The starting design is a nanobody that sits against a helical face of its target, Cx9C motif-containing protein 4, mitochondrial, from Agaricomycetes. The structures and the binding outcomes described here are all computed; none is an experimental finding. Numbers run sequentially along each chain as shown, not by an antibody scheme.

Target: MPSKPACQAEACDLQSCLNKHAYQPEKCDTVLRQLYECCDKFHTETSGSGESSACPQHSVVQRWLRNHPKGGA
Starting design: QVQLVESGGGSVQAGGSLRLSCAASGSLSDYVTVGWFRQAPGKEREGVAALTIVVSVPYYANSVKGRFTVSLDNAKNTVYLQMNSLKPEDTALYYCAATDRLPSVLGSTREWEYWGQGTQVTVSA

Three binder loops meet the target. In CDR1, Asp30 rests on target Val60 and Val32 on target Leu32. In CDR2, Thr52, Val55 and Val57 lie along target Ala11, Leu14, Gln15 and Leu18. In CDR3, Leu102 sits among target Leu18, Pro25, Cys28 and Leu32 and shares a backbone-to-backbone hydrogen bond with target Glu26, while Asp100 lies by target Trp64 and His68, with its backbone hydrogen-bonded to Trp64. This design is the first parent.

The first mutant carries Val57→Thr + Leu106→Ser. Val57 touches target Gln15 and Leu18; Leu106, in CDR3, lies against target Tyr23. The pair is computed to be strongly favorable, and the mutant becomes the parent. Thr57 keeps both neighbors, while Ser106 has no lasting contact. Elsewhere, Val54 gains target Leu35 and Asn62 gains Tyr23, but Leu102 loses Leu18 and the backbone of Val55 loses its hydrogen bond to Gln15. Threonine is close to valine in size but more polar, which may suit Gln15; the two substitutions are not separated.

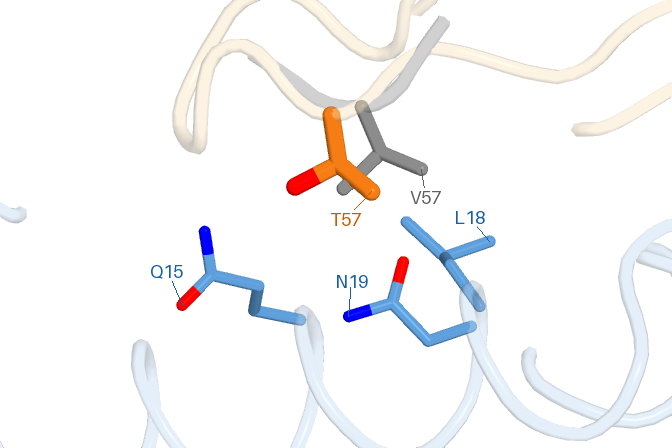
Val57→Thr near target Gln15, Leu18 and Asn19, with the old side chain gray, the new one orange and the target's residues blue. Each close-up shows one of several predicted models, with close polar atoms joined by dashes; a bond that most other predictions lack is treated as absent in the text.

The next mutant has Ser29→Thr + Asp30→Tyr + Pro103→Arg. In the parent, Ser29 lies at the edge of target Pro56 and Val60, Asp30 rests on Val60, and Pro103 only grazes Pro25. The set is computed to be neutral, so the parent stays. Tyr30 moves from Val60 to target Arg63, and Arg103 grazes Pro25 and Glu26. Leu102 regains Leu18, yet Asn62 loses its hydrogen bond to Tyr23. Gains and losses probably offset each other.

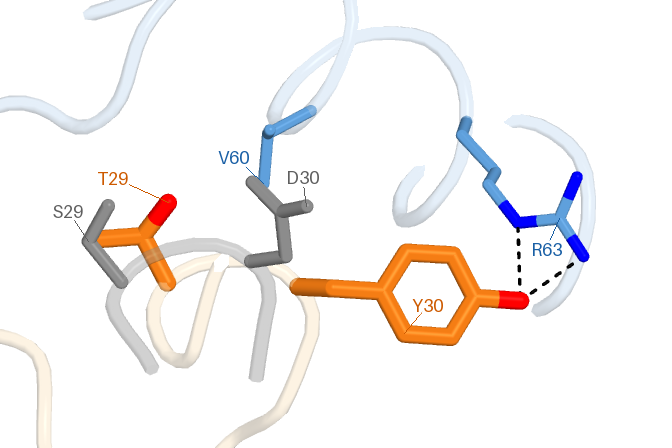
Asp30→Tyr and Ser29→Thr beside target Val60 and Arg63.

Next comes Asp100→Asn + Leu102→Val + Pro103→Gly, all in CDR3. Asp100 neighbors target His68 and holds Trp64 through its backbone; Leu102 covers Pro25, Cys28 and Leu32 and keeps its backbone bond to Glu26. This mutant is computed to be strongly unfavorable, and the parent is kept. The model cannot place it reliably, so there are no new contacts to read. Valine is smaller than leucine and may fill the greasy site less well, but any of the three substitutions could be responsible.

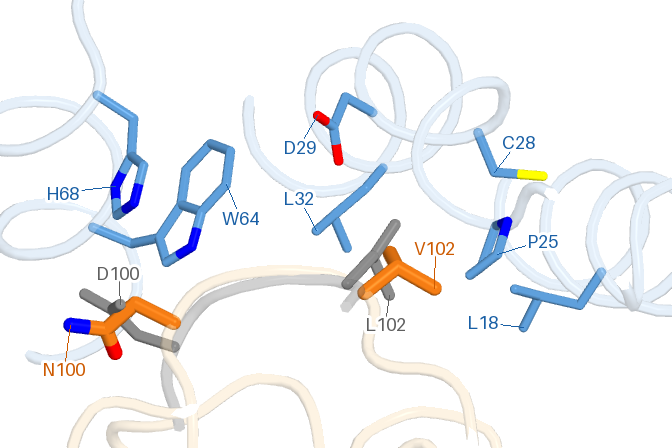
Leu102→Val and Asp100→Asn among target Leu18, Pro25, Cys28, Asp29, Leu32, Trp64 and His68.

Ser104→Phe is tested alone. The serine side chain hydrogen-bonds to the backbone of target Tyr23. The substitution is computed to be strongly unfavorable, leaving the parent unchanged. Phe104 lies against Tyr23 and Gln24, and Leu102 regains Leu18, but the serine's hydrogen bond is gone and Asn62 no longer rests against Tyr23. A likely reason is that the large ring fits poorly here.

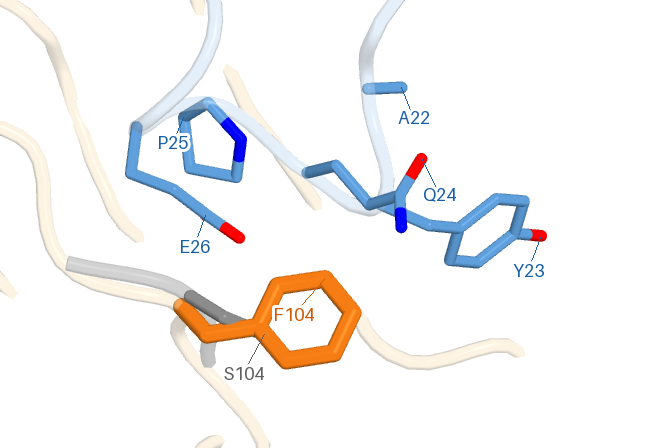
Ser104→Phe near target Ala22, Tyr23, Gln24, Pro25 and Glu26.

Another mutant combines Asp30→Ile + Val54→Tyr + Thr57→Leu. Asp30 touches target Val60, Val54 touches Leu35 and Pro56, and Thr57 touches Gln15 and Leu18. Together they are computed to be strongly unfavorable; the parent remains. Again the predicted pose is too uncertain to show what the new side chains do. Leucine lacks threonine's polar group, a possible drawback beside Gln15, though the blame cannot be assigned to one position.

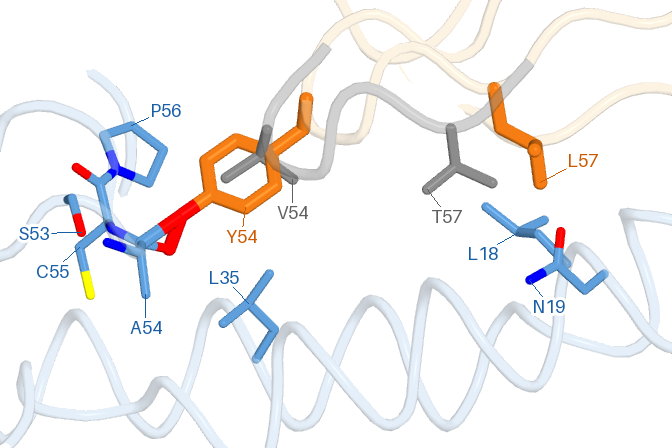
Val54→Tyr and Thr57→Leu near target Leu18, Asn19, Leu35, Ser53, Ala54, Cys55 and Pro56.

The following mutant bears Ser29→Lys + Arg101→Lys + Leu102→Asp. Ser29 and Arg101 have only marginal contacts, with target Pro56 and Val60 and with His68 respectively; Leu102 is buried against Pro25, Cys28 and Leu32. The combination is computed to be strongly unfavorable, and the parent carries on. No trustworthy placement emerges. Asp102 would put a negative charge where a greasy side chain was, close to target Glu26, which is the likeliest difficulty.

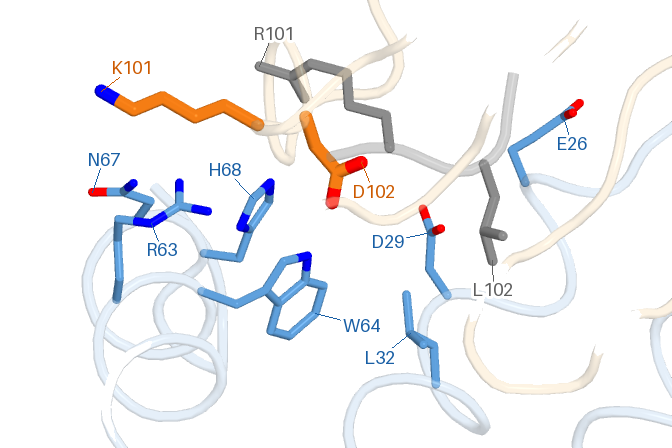
Leu102→Asp and Arg101→Lys, laid onto the parent's pose, near target Glu26, Asp29, Leu32, Arg63, Trp64, Asn67 and His68.

Ser29→Tyr + Thr57→Leu comes next. Ser29 again skirts target Pro56 and Val60, and Thr57 rests on Gln15 and Leu18. The mutant is computed to be strongly unfavorable, so the parent holds. Leu57 keeps Leu18 but loses Gln15, and Tyr29 merely grazes Val60. Asp30 gains a salt bridge with target Arg63, while Tyr59 loses Pro25 and Asn62 loses its packing on Tyr23. The loss at Gln15 fits leucine's lack of polarity, but Tyr29 may contribute.

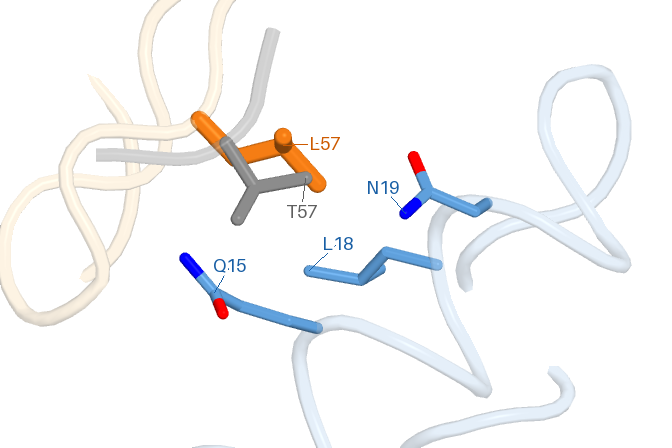
Thr57→Leu near target Gln15, Leu18 and Asn19.

Thr52→Val is a single substitution in CDR2, where Thr52 lies against target Leu18. It is computed to be favorable, and this mutant becomes the parent. Val52 keeps the same neighbor, and Thr57 gains a hydrogen bond to Gln15. Greasy valine probably suits Leu18 better than the more polar threonine.

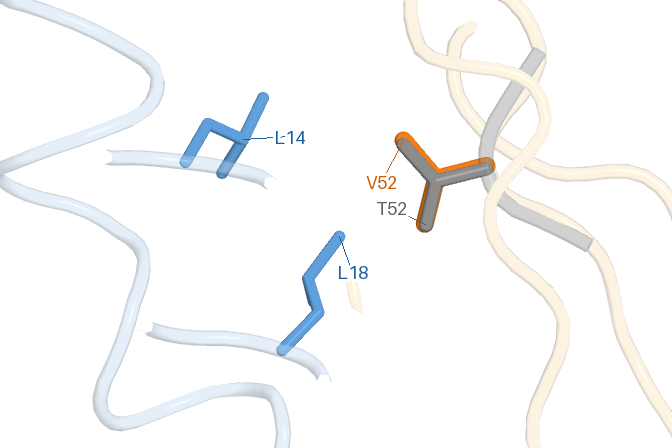
Thr52→Val facing target Leu14 and Leu18.

Ser104→Ala + Val105→Leu + Glu111→Leu follows in CDR3. Ser104 hydrogen-bonds through its side chain to the backbone of target Tyr23; Val105 and Glu111 have no lasting contact with the target. The trio is computed to be favorable and is carried forward in the new parent. Ala104 sits lightly by Tyr23, Pro25 and Glu26, without the serine's hydrogen bond, and Leu102 regains Leu18. Neither Leu105 nor Leu111 reaches the target. These contacts do not explain the gain fully, and no substitution can be credited alone.

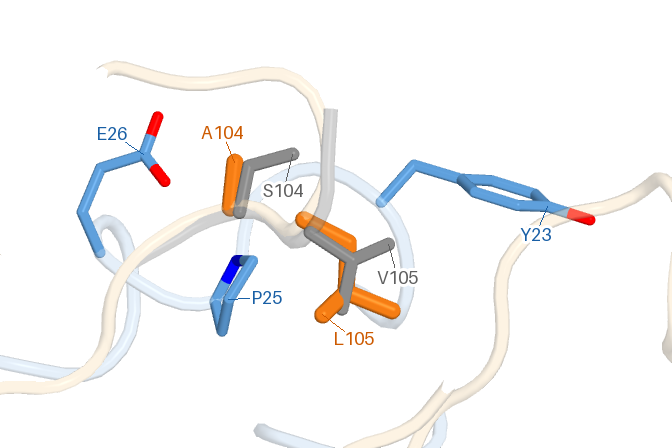
Ser104→Ala and Val105→Leu near target Tyr23, Pro25 and Glu26.

Val55→Met alters a CDR2 residue that touches target Ala11 and Leu14. The substitution is computed to be unfavorable, and the parent stays in place. Met55 keeps Ala11 but exchanges Leu14 for Gln15, while Val54 loses Pro56. Trading a greasy neighbor for a polar one is a plausible cost.

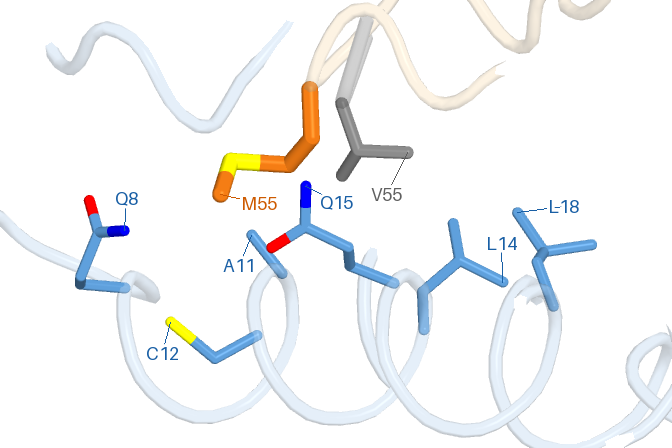
Val55→Met near target Gln8, Ala11, Cys12, Leu14, Gln15 and Leu18.

The next mutant contains Ser29→Trp + Tyr59→Met + Ala104→Gly. Ser29 and Ala104 make only light contacts, whereas Tyr59 lies on target Ala22 and Pro25. The set is computed to be unfavorable, and the parent is retained. Trp29 gains a firm contact with Pro56 and Lys65 a hydrogen bond to Tyr23, but Met59 keeps only Pro25; Gly104 has the same light contacts as alanine. Losing tyrosine's aromatic ring may matter, though the substitutions are not separated.

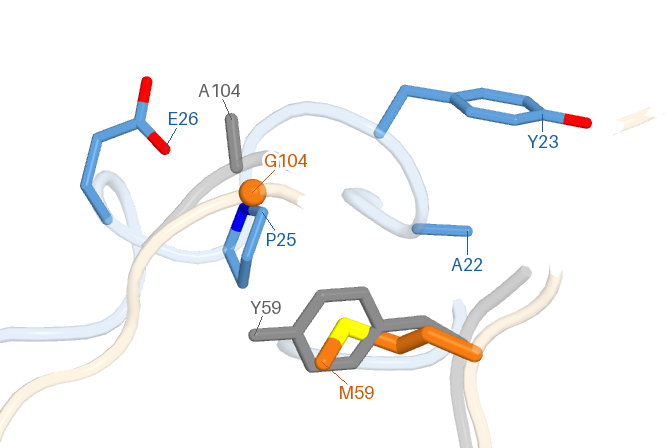
Tyr59→Met and Ala104→Gly near target Ala22, Tyr23, Pro25 and Glu26.

Leu102→Phe changes the CDR3 residue set among target Leu18, Pro25, Cys28 and Leu32, with its backbone bonded to that of Glu26. Alone, it is computed to be unfavorable; the parent does not change. Phe102 keeps those greasy neighbors and adds Leu14, but the backbone bond disappears. The larger ring probably fits this site less well than leucine.

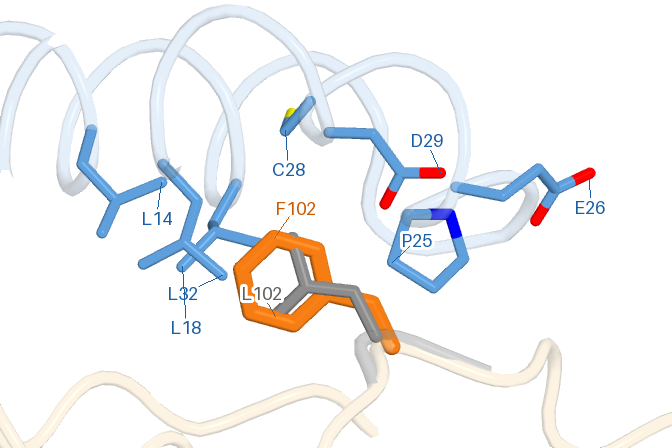
Leu102→Phe among target Leu14, Leu18, Pro25, Glu26, Cys28, Asp29 and Leu32.

Leu102→Phe + Ala104→Asp pairs that change with one at the lightly touching Ala104. The mutant is computed to be strongly unfavorable, and the parent persists. Here Phe102 keeps the backbone bond and reaches Leu14 and Asp29, but misses Leu18; Tyr59 also loses Ala22. Asp104 comes close to target Glu26, and repulsion between their like charges may explain why the pair fares worse than Phe102 alone.

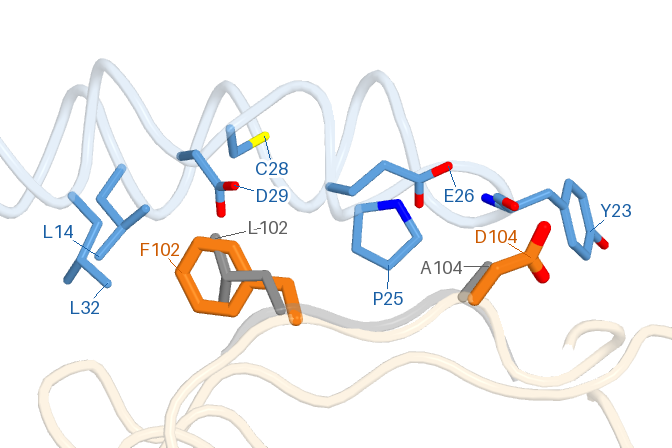
Leu102→Phe and Ala104→Asp near target Leu14, Tyr23, Pro25, Glu26, Cys28, Asp29 and Leu32.

Val32→Met + Ala104→Asn joins CDR1 to CDR3. Val32 touches target Leu32, and Ala104 lies lightly by Tyr23, Pro25 and Glu26. The pair is computed to be unfavorable, and the parent stands. Yet Met32 adds Tyr36 and Trp64, the Asn104 side chain hydrogen-bonds to the backbone of Tyr23, and the backbone of Val55 bonds to Gln15. The contacts do not account for this result.

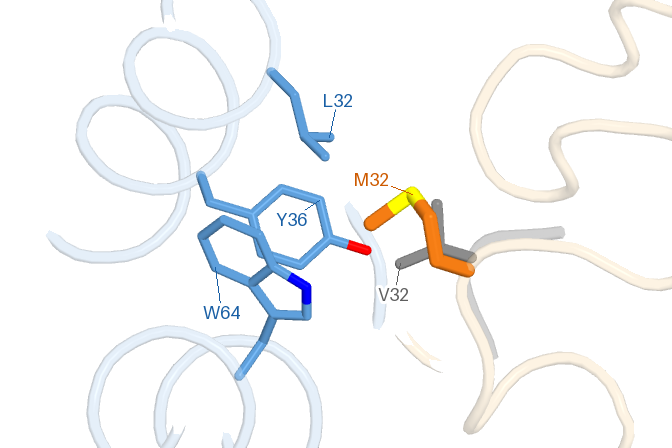
Val32→Met near target Leu32, Tyr36 and Trp64.

Asp100→Phe + Ala104→Tyr puts two aromatic residues into CDR3. Asp100 touches target Trp64 and His68 and bonds to Trp64 through its backbone; Ala104 has its usual light contacts. The mutant is computed to be strongly unfavorable, and the parent is unchanged. Phe100 keeps Trp64 and the backbone bond but loses His68. Tyr104 covers Tyr23, Gln24, Pro25 and Glu26 and hydrogen-bonds to Glu26, while Leu102 loses Leu18 and Tyr59 loses Ala22. Bulk at 104 may disturb those neighbors, although Phe100 could share the blame.

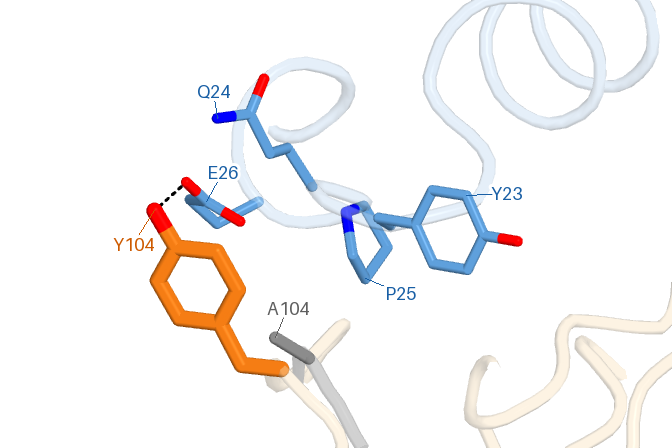
Ala104→Tyr near target Tyr23, Gln24, Pro25 and Glu26.

Tyr59→Lys + Leu102→Phe changes Tyr59, which lies on target Ala22 and Pro25, and Leu102, with its greasy neighbors and backbone bond to Glu26. The pair is computed to be strongly unfavorable, and the parent remains. Its pose is not dependable enough to describe contacts. Lysine replaces an aromatic ring with a charged chain, a probable loss beside Ala22 and Pro25, on top of the penalty predicted for Phe102 alone.

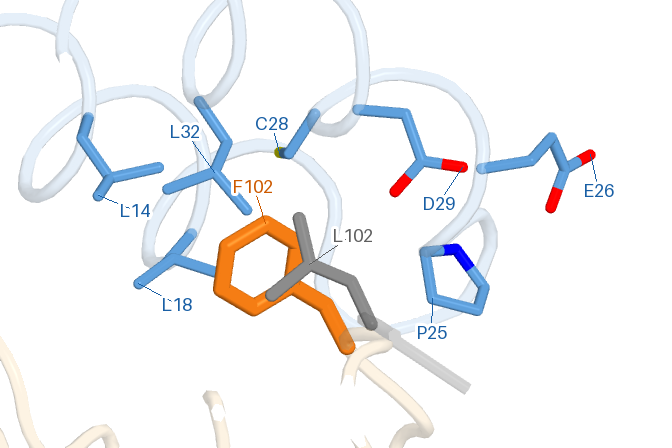
Leu102→Phe near target Leu14, Leu18, Pro25, Glu26, Cys28, Asp29 and Leu32.

The overall best is therefore the parent carrying Thr52→Val, Val57→Thr, Ser104→Ala, Val105→Leu, Leu106→Ser and Glu111→Leu, computed to be strongly favorable relative to the starting design.

Final design: QVQLVESGGGSVQAGGSLRLSCAASGSLSDYVTVGWFRQAPGKEREGVAALVIVVSTPYYANSVKGRFTVSLDNAKNTVYLQMNSLKPEDTALYYCAATDRLPALSGSTRLWEYWGQGTQVTVSA

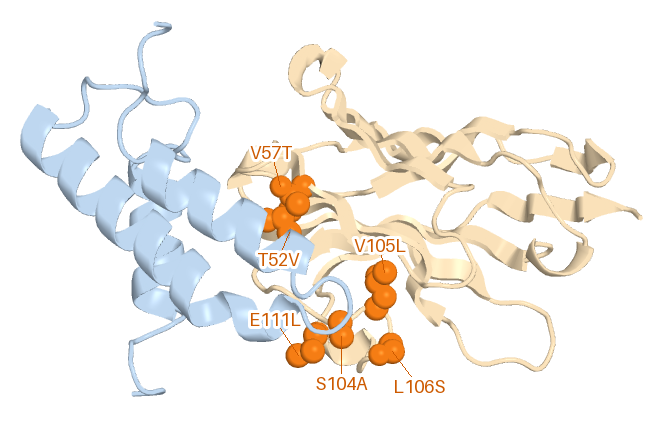
The whole final complex, with the target pale blue, the binder pale orange and the side chains that differ from the starting design shown as orange spheres.

What this target wants, by these predictions, is a greasy core with a few polar contacts around it. Position 102 is central: leucine is favored among target Leu18, Pro25, Cys28 and Leu32. Phenylalanine is predicted to be worse even alone, and the mutants with valine or aspartate there also fare badly, though in company. Position 52 favors valine against Leu18, and 55 favors valine over methionine by Ala11 and Leu14. At 57, threonine serves both Gln15 and Leu18; both mutants with leucine there do poorly, but neither isolates it. Tyrosine at 59 is the safer choice beside Ala22 and Pro25, since methionine and lysine appear only in unfavorable combinations.

At 104, the predictions favor something small. Phenylalanine is strongly unfavorable by itself, tyrosine fails in combination, and a negative charge near Glu26 looks risky. Alanine arrives in a favorable trio, so its own share is unknown. Keeping Asp100 by Trp64 and His68, and Asn62 hydrogen-bonded to Tyr23, is also sensible, though neither is tested alone. Added contacts are a poor guide by themselves: several mutants gain them and are still predicted to bind less well.